Side-chain changes in a minibinder against a Gordonia START domain

How does a small protein grip a surface where greasy side chains, exposed backbone and charged groups lie close together? Covering the first can pay, but covering the others costs them their contact with water. This is the problem posed by a site on the coenzyme Q-binding protein COQ10 START domain-containing protein from Gordonia.

Target sequence: MGEVRHEAVIGAPREAVFSYVDDYRNVPEYMFGVGRFTPTTEVTHGQDSEFETAIRVGPKELTSTVRCTEWIDGQLIRLESVKGFGADTAWTFADGDEPGTTVLRVVFGYTLPGGLAGKVLGGLIGPFAEQGVKHTEAKIRAAVED

Starting binder, 78 residues: SRAKFRRILARVERLIREGILPPEQMRRLRKLRRIIREFIRTIDEFSPEEIEIIYDLLEFNAQFMERLHEEARARLQQ

Modelled complex:
């Protein structure tokens, strides 16, 4: 199991940042490497919503199904893989020190195979994921600060 | 096969030899070199699917470090 954490202050109100991130239709625009993010059930929002997603790694596409396992309006979105490539994301939102700003935190977790393959992939995926969360923050910032 | 991985290794080794990146990034380069060398030595222990994913991730990592290197070179030439 590997993990990347990132925190940033976004120059937009918490509700605006949350609403942008929470809308599944926006995910391919802001989430690094995600080409599609599509509901698998009639529940498309909040607790127990479930989505099929695909992450591009070079010419390859890794698919996963994720479920929203915890959702607190304006504060928290947790997505955990239930099928396919093991990747989990937790978003937290808090009001910043300055009026109209948000402290945005993300924790991205990923599952590695055991043994030699896990050691090699872990050494390669970590830096990729670190760049990915920074890119994702920049996309969110660009979308909500204008 | 091993040839494309040796080419990635050579690219990383060149960046290490030039030595213009900051210490933290040089540590990342040396770690990447170690990973590539170990992977090449043990490549027969991986499935074809694993090898393809590892190649794509190695190429991504090498290109990222090469981009940082070009930016560092440009600053030294100012």
């Amino acid at each position: 199991m590997g993990e990347v954490r990132h925190e940033a202050v976004i120059g937009a109100p918490r509700e605006a940042v949350f609403s942008y991130v929470d809308d599944y239709r926006n995910v391919p625009e802001y989430m690094f490497g995600v080409g599609r993010f599509t509901p698998t059930t009639e529940v498309t929002h909040g607790q127990d919503s479930e989505f099929e997603t695909a992450i591009r790694v070079g010419p390859k596409e890794l698919t996963s199904t994720v479920r929203c396992t915890e959702w607190i309006d304006g504060q928290l979105i947790r997505l955990e893989s239930v099928k396919g490539f093991g990747a989990d994301t937790a978003w937290t939102f808090a009001d910043g020190d300055e009026p109209g700003t948000t402290v945005l935190r993300v924790v991205f977790g990923y599952t590695l195979p055991g043994g030699l393959a896990g050691k090699v992939l872990g050494g390669l995926i970590g830096p990729f994921a670190e760049q990915g969360v920074k890119h994702t923050e920049a996309k969110i910032r660009a979308a909500v600060e204008d | 096969s091993r040839a494309k991985f040796r080419r990635i290794l050579a690219r990383v080794e060149r960046l290490i030899r030039e030595g213009i990146l900051p210490p933290e990034q040089m540590r990342r380069l040396r770690k990447l070199r170690r990973i590539i060398r170990e992977f090449i030595r043990t490549i027969d222990e991986f499935s074809p699917e694993e090898i393809e994913i590892i190649y794509d991730l190695l190429e991504f990592n090498a290109q990222f470090m090469e981009r940082l290197h070009e930016e560092a070179r440009a600053r030294l030439q100012q």

Every structure and binding outcome here is computed, and none is measured. Each round makes one or two changes to the incumbent, the best binder so far.

1. Binder Asp56, in helix 3, lies against target Gly58 and Pro59. Should we worry that D56L might wreck binding? No, predicted binding improves greatly, and this variant becomes the incumbent. Leu56 meets target Val57 and Leu62, and the binder repositions, bringing its Lys31 and Leu32 against target Gly123 and Leu124. Those nonpolar strand residues probably suit leucine better than a carboxylate.

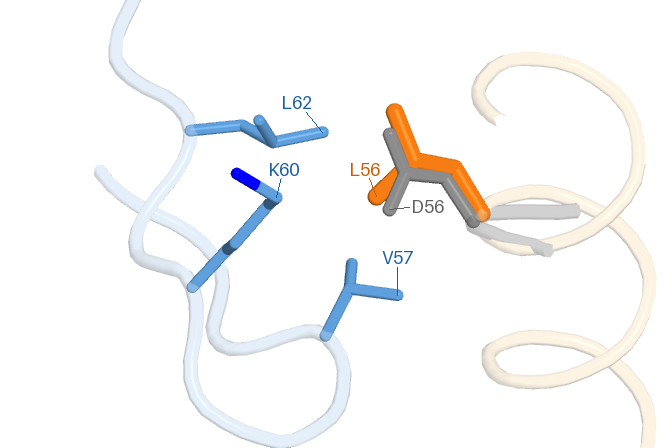
D56L is shown near target Val57, Lys60 and Leu62, with the old binder laid onto the new pose, the old side chain gray, the new orange and target residues blue. These views use one predicted model apiece and draw its polar contacts as dashes; the text goes by what most predictions agree on, which may be fewer bonds.

2. Binder Lys31, in helix 2, hydrogen-bonds to the backbone of target Gly123. Would you expect K31S to loosen the hold? No, the modelled hold is about the same, and the incumbent stays. Serine makes no lasting contact, but binder Glu45 and Phe46 reach target Leu116 and Ala117, perhaps compensating.

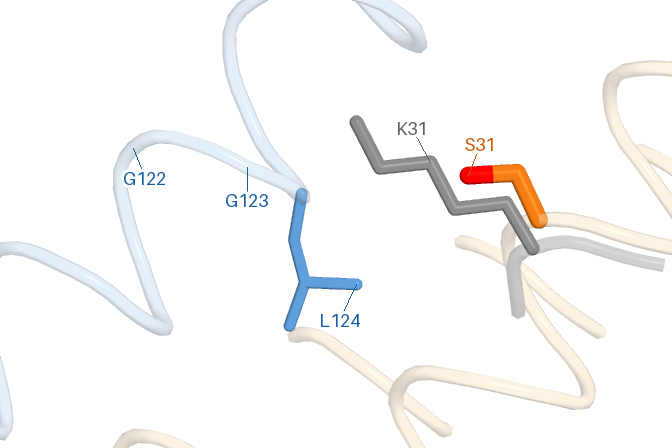
K31S is shown with target Gly122, Gly123 and Leu124.

3. Binder Phe64, in helix 3, sits among target Phe32, Phe128, Gln131, Gly132 and His135. Is binding enhanced by F64W? No, it is predicted to diminish, so Phe64 stays. Tryptophan keeps only Phe32 and Gln131 as partners and the binder moves, suggesting that the larger ring fits this niche poorly.

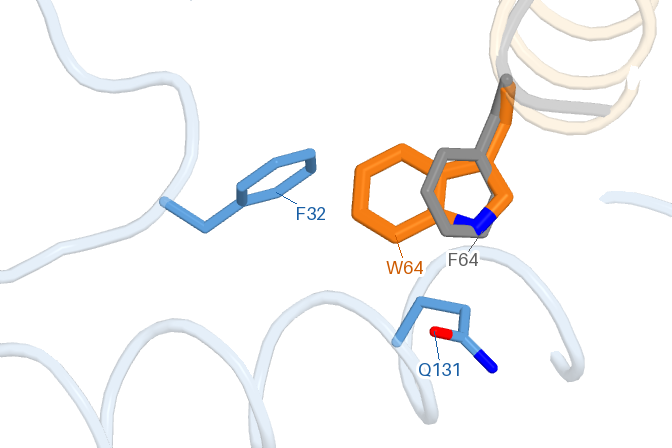
F64W is shown with target Phe32 and Gln131, the old binder laid onto the new pose.

4. In helix 3, binder Leu57 touches target Leu121 and Ile125, and binder Leu58 also touches Leu121. Is there reason to fear L57V with L58F? No, the pair should enhance predicted binding, and both enter the incumbent. Binder Val57 keeps only Leu121, while Phe58 spans target Val120, Leu121 and Leu124. Broader cover of this greasy helix may explain the gain, though neither change can be credited alone.

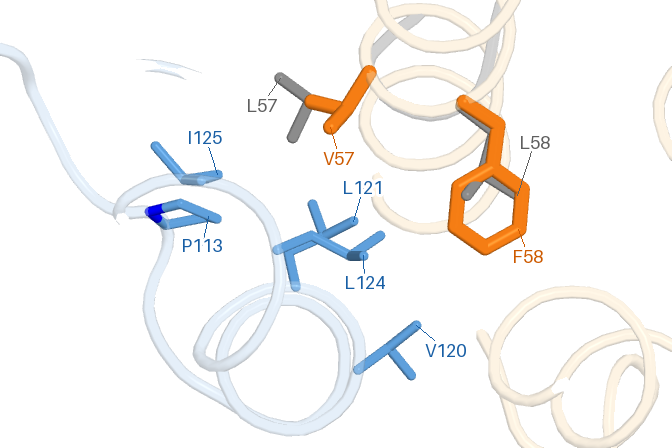
L57V and L58F are shown with target Pro113, Val120, Leu121, Leu124 and Ile125.

5. Binder Phe46, in a loop, rests on target Leu116 and Val120, while binder Glu50, in helix 3, hydrogen-bonds to the Leu116 backbone and touches target Ala117. Would you expect F46I with E50W to loosen the hold? Yes, the computed hold loosens sharply, and both are dropped. Ile46 retains only Leu116, and Trp50 meets target Pro113, Ala117 and Leu121 without the hydrogen bond. Losing either the loop's ring or that bond could be responsible.

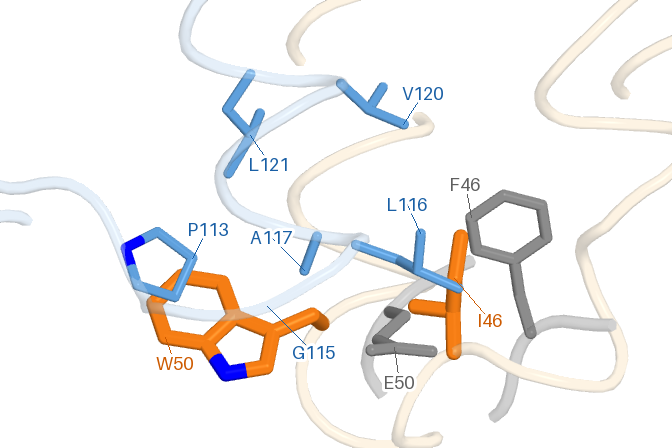
F46I and E50W are shown with target Pro113, Leu116, Ala117, Val120 and Leu121.

6. Binder Glu52, in helix 3, forms a salt bridge with target Lys60. Does E52D enhance binding? No, predicted binding is essentially unaltered, and the incumbent stands. The shorter aspartate loses the bridge, which therefore seems to contribute little.

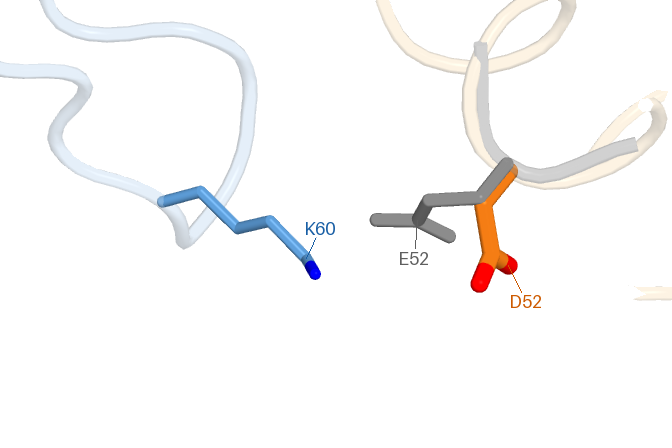
E52D is shown with target Lys60.

7. Binder Glu24, in helix 2, only grazes target Lys134. Should we worry about E24I? No, it seems to leave modelled binding alone, and Glu24 stays. Isoleucine finds no steady partner, as might be expected at the rim of an interface.

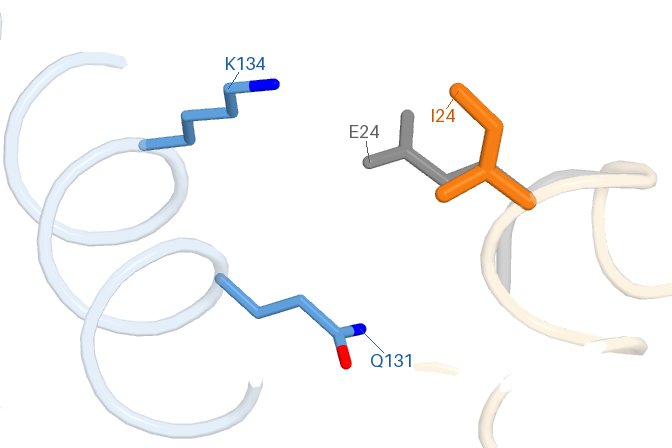
E24I is shown with target Gln131 and Lys134.

8. Binder Arg28, in helix 2, hydrogen-bonds to target Gln131 and the Pro127 backbone, pairs with target Glu130 and lies near target Lys134. Would you expect R28L to loosen the hold? No, it is predicted to tighten it, giving a new incumbent. Leu28 lies against target Pro127, Phe128 and Gln131, while binder Glu24 and Gln25 take over hydrogen bonding to Gln131. Nonpolar contact and relief from repulsion by Lys134 plausibly outweigh the lost bonds.

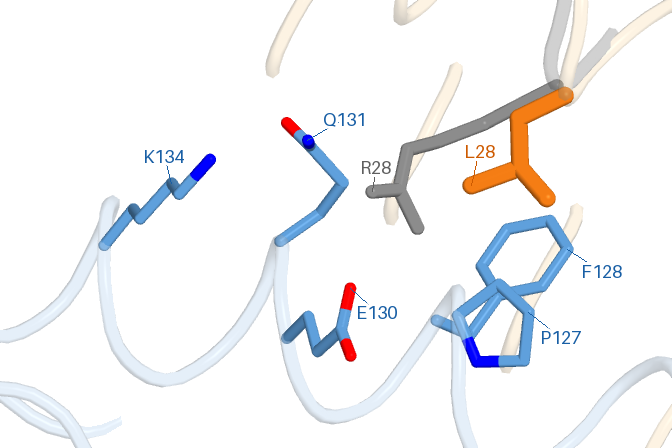
R28L is shown with target Pro127, Phe128, Glu130, Gln131 and Lys134.

9. In helix 3, binder Ile54 touches target Ala117, Val120 and Leu121, and binder Asn61 touches target Phe128. Is binding enhanced by I54M with N61V? No, it is computed to be much the same, and neither is kept. Both new side chains retain the old partners, so they may simply fill the same space.

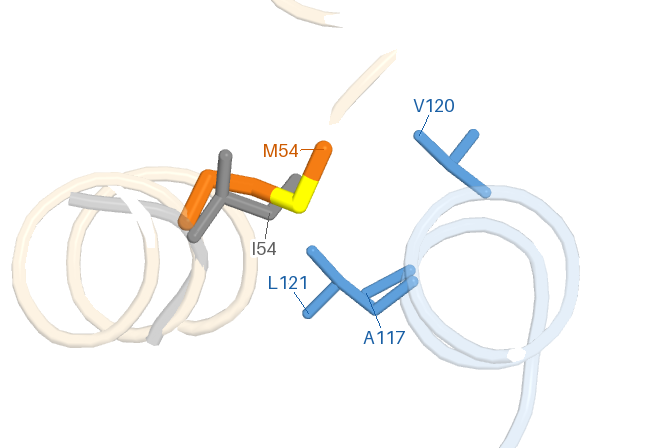
I54M is shown with target Ala117, Val120 and Leu121.

10. Binder Glu24 now hydrogen-bonds to target Gln131 and pairs with target Lys134, close to the like charge of target Glu130. Might E24R wreck binding? No, predicted binding holds level, and the incumbent remains. Arginine merely brushes Gln131, so the glutamate's attractions and repulsion may have roughly cancelled.

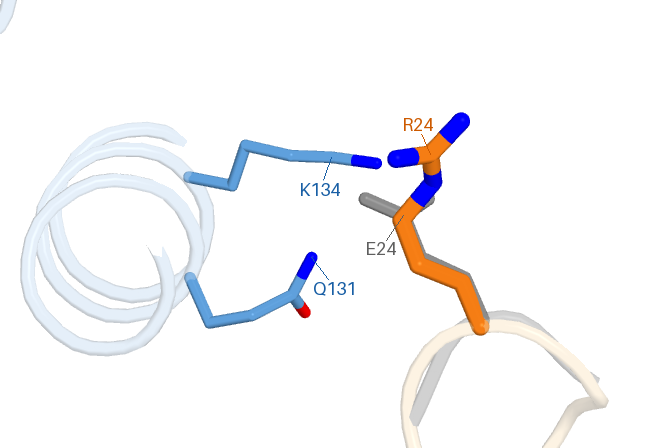
E24R is shown with target Gln131 and Lys134.

11. Binder Glu52 pairs with target Lys60, while binder Gln63, also in helix 3, touches target Phe32 and hydrogen-bonds to the backbone of target Arg56 and Gly58. Would you expect E52K with Q63W to loosen the hold? Yes, the modelled hold loosens, and both are discarded. Lys52 has no regular partner, Trp63 touches only Arg56, and binder Phe64 loses target Phe128. A positive charge near Lys60 or the bulk of tryptophan could be at fault, but this round cannot separate them.

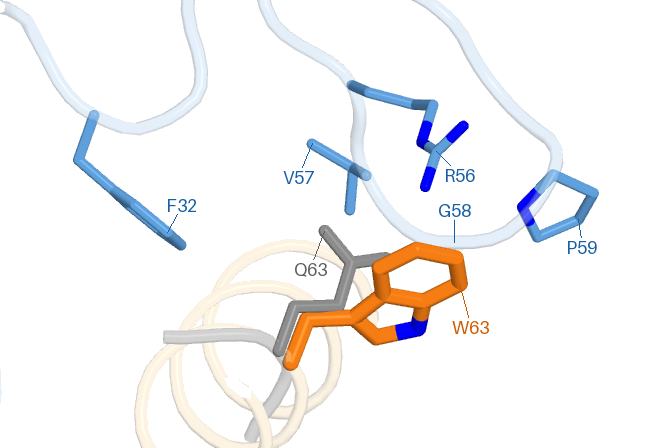
Q63W is shown with target Phe32, Arg56, Val57, Gly58 and Pro59.

12. Binder Phe60, in helix 3, covers target Phe32, Gly33, Ile55 and Val57. Does F60S enhance binding? No, predicted binding is about the same, and Phe60 stays. Serine only skims target Phe32 and Val57. New contacts elsewhere, including binder Ile35 and Phe39 against target Val120, may offset the missing ring.

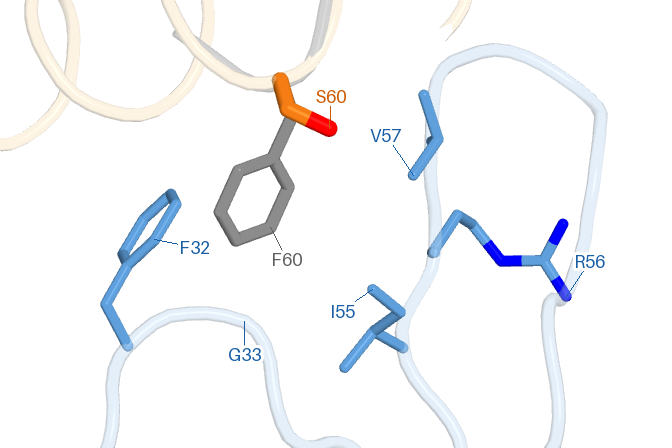
F60S is shown with target Phe32, Gly33, Ile55, Arg56 and Val57.

13. With binder Phe60 still on that patch, should F60R worry us? No, it appears to leave computed binding alone, and the incumbent is retained. Arginine lies along target Phe32, Ile55 and Val57 and hydrogen-bonds to the Phe32 backbone, its long chain probably standing in for the ring.

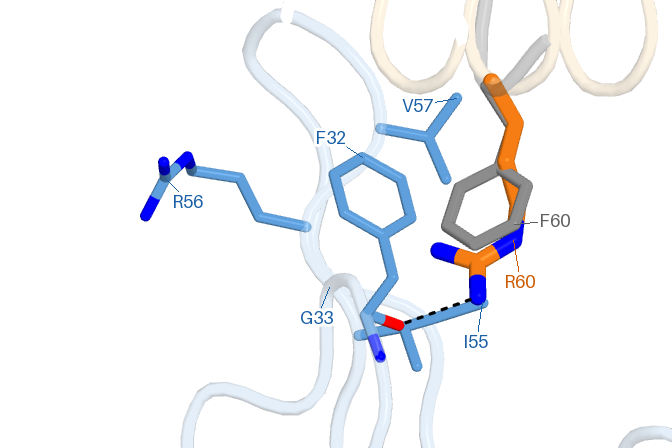
F60R is shown with target Phe32, Gly33, Ile55, Arg56 and Val57.

14. Binder Ile53, in helix 3, leans on target Pro113. Would you expect I53V to loosen the hold? No, the predicted hold is essentially unchanged, and Ile53 stays. Valine still reaches the proline, so the extra carbon seems dispensable.

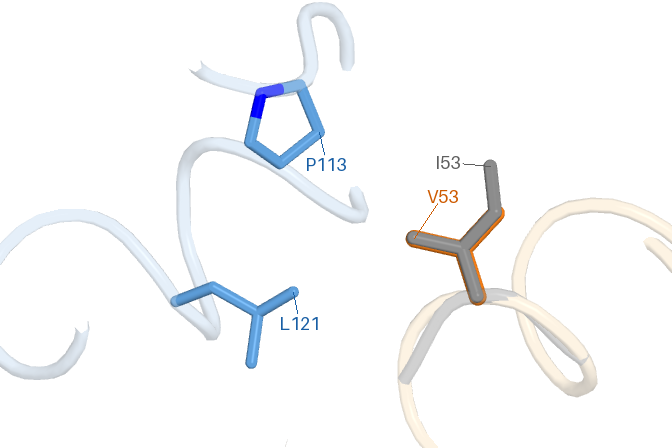
I53V is shown with target Pro113 and Leu121.

15. Binder Tyr55, in helix 3, has only glancing contact with target Val57, Gly58 and Pro59. Is binding enhanced by Y55Q? No, modelled binding is essentially unaltered, and the incumbent stands. Glutamine makes no persistent contact, and the ring apparently had little to lose.

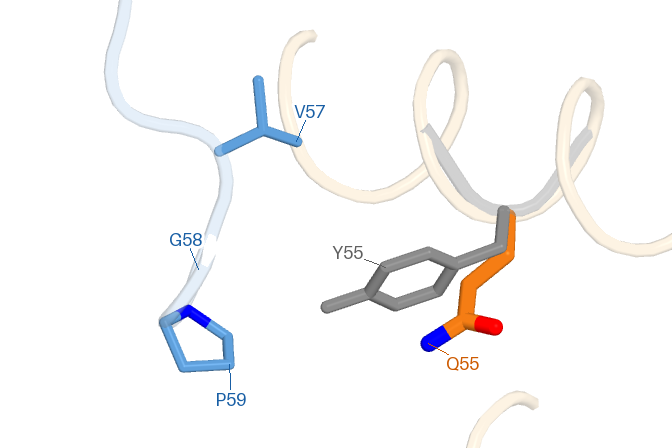
Y55Q is shown with target Val57, Gly58 and Pro59.

16. Binder Asn61 sits against target Phe128. Should we fear that N61F will spoil binding? No, binding is predicted to stay about level, and Asn61 is kept. Phenylalanine reaches target Leu124 and Ile125 as well as Phe128. The contacts do not explain why this wider cover brings no gain.

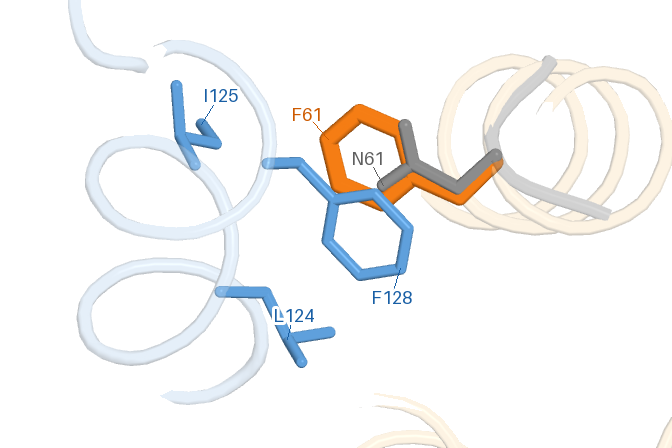
N61F is shown with target Leu124, Ile125 and Phe128.

17. Binder Gln63 touches target Phe32 and bonds to the backbone of target Arg56 and Gly58. Would you expect Q63R to loosen the hold? No, the computed hold is much the same, and the incumbent stays. Arginine only brushes target Phe32, Val57 and Gly58, suggesting that the glutamine's hydrogen bonds are not essential.

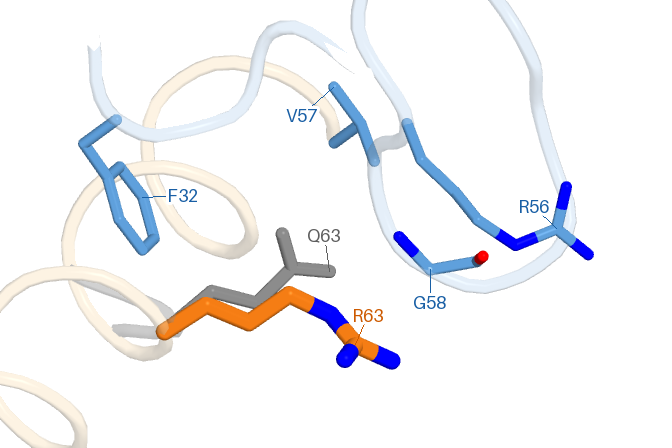
Q63R is shown with target Phe32, Arg56, Val57 and Gly58.

The best design overall carries R28L, D56L, L57V and L58F, and is predicted to bind far better than the start.

Final binder: SRAKFRRILARVERLIREGILPPEQMRLLRKLRRIIREFIRTIDEFSPEEIEIIYLVFEFNAQFMERLHEEARARLQQ

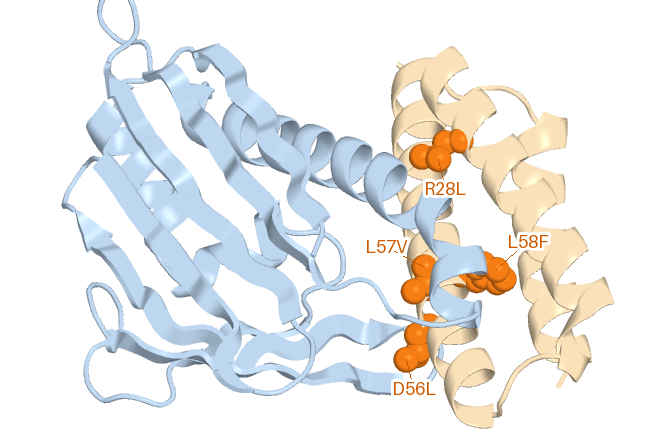
The final complex is shown with the target pale blue, the binder pale orange and side chains that differ from the start as orange spheres.

What does this target want from a binder? The predictions favor well-fitted nonpolar side chains: binder Leu56 against target Val57 and Leu62, binder Leu28 against target Pro127 and Phe128, and binder Val57 and Phe58 together on the target helix around Leu121. They also favor keeping binder Phe64 in its niche by target Phe32, Phe128 and His135, and keeping the binder's Phe46 and Glu50 together beside target Leu116.

The predictions disfavor aspartate at binder position 56, arginine at 28 and tryptophan at 64, along with the pairs F46I with E50W and E52K with Q63W. They are largely indifferent to the changes tried at binder positions 24, 31, 53, 54, 55, 60 and 61. At this site, a well-placed hydrophobic side chain of suitable size appears to matter more to predicted binding than sheer bulk or any single salt bridge tested.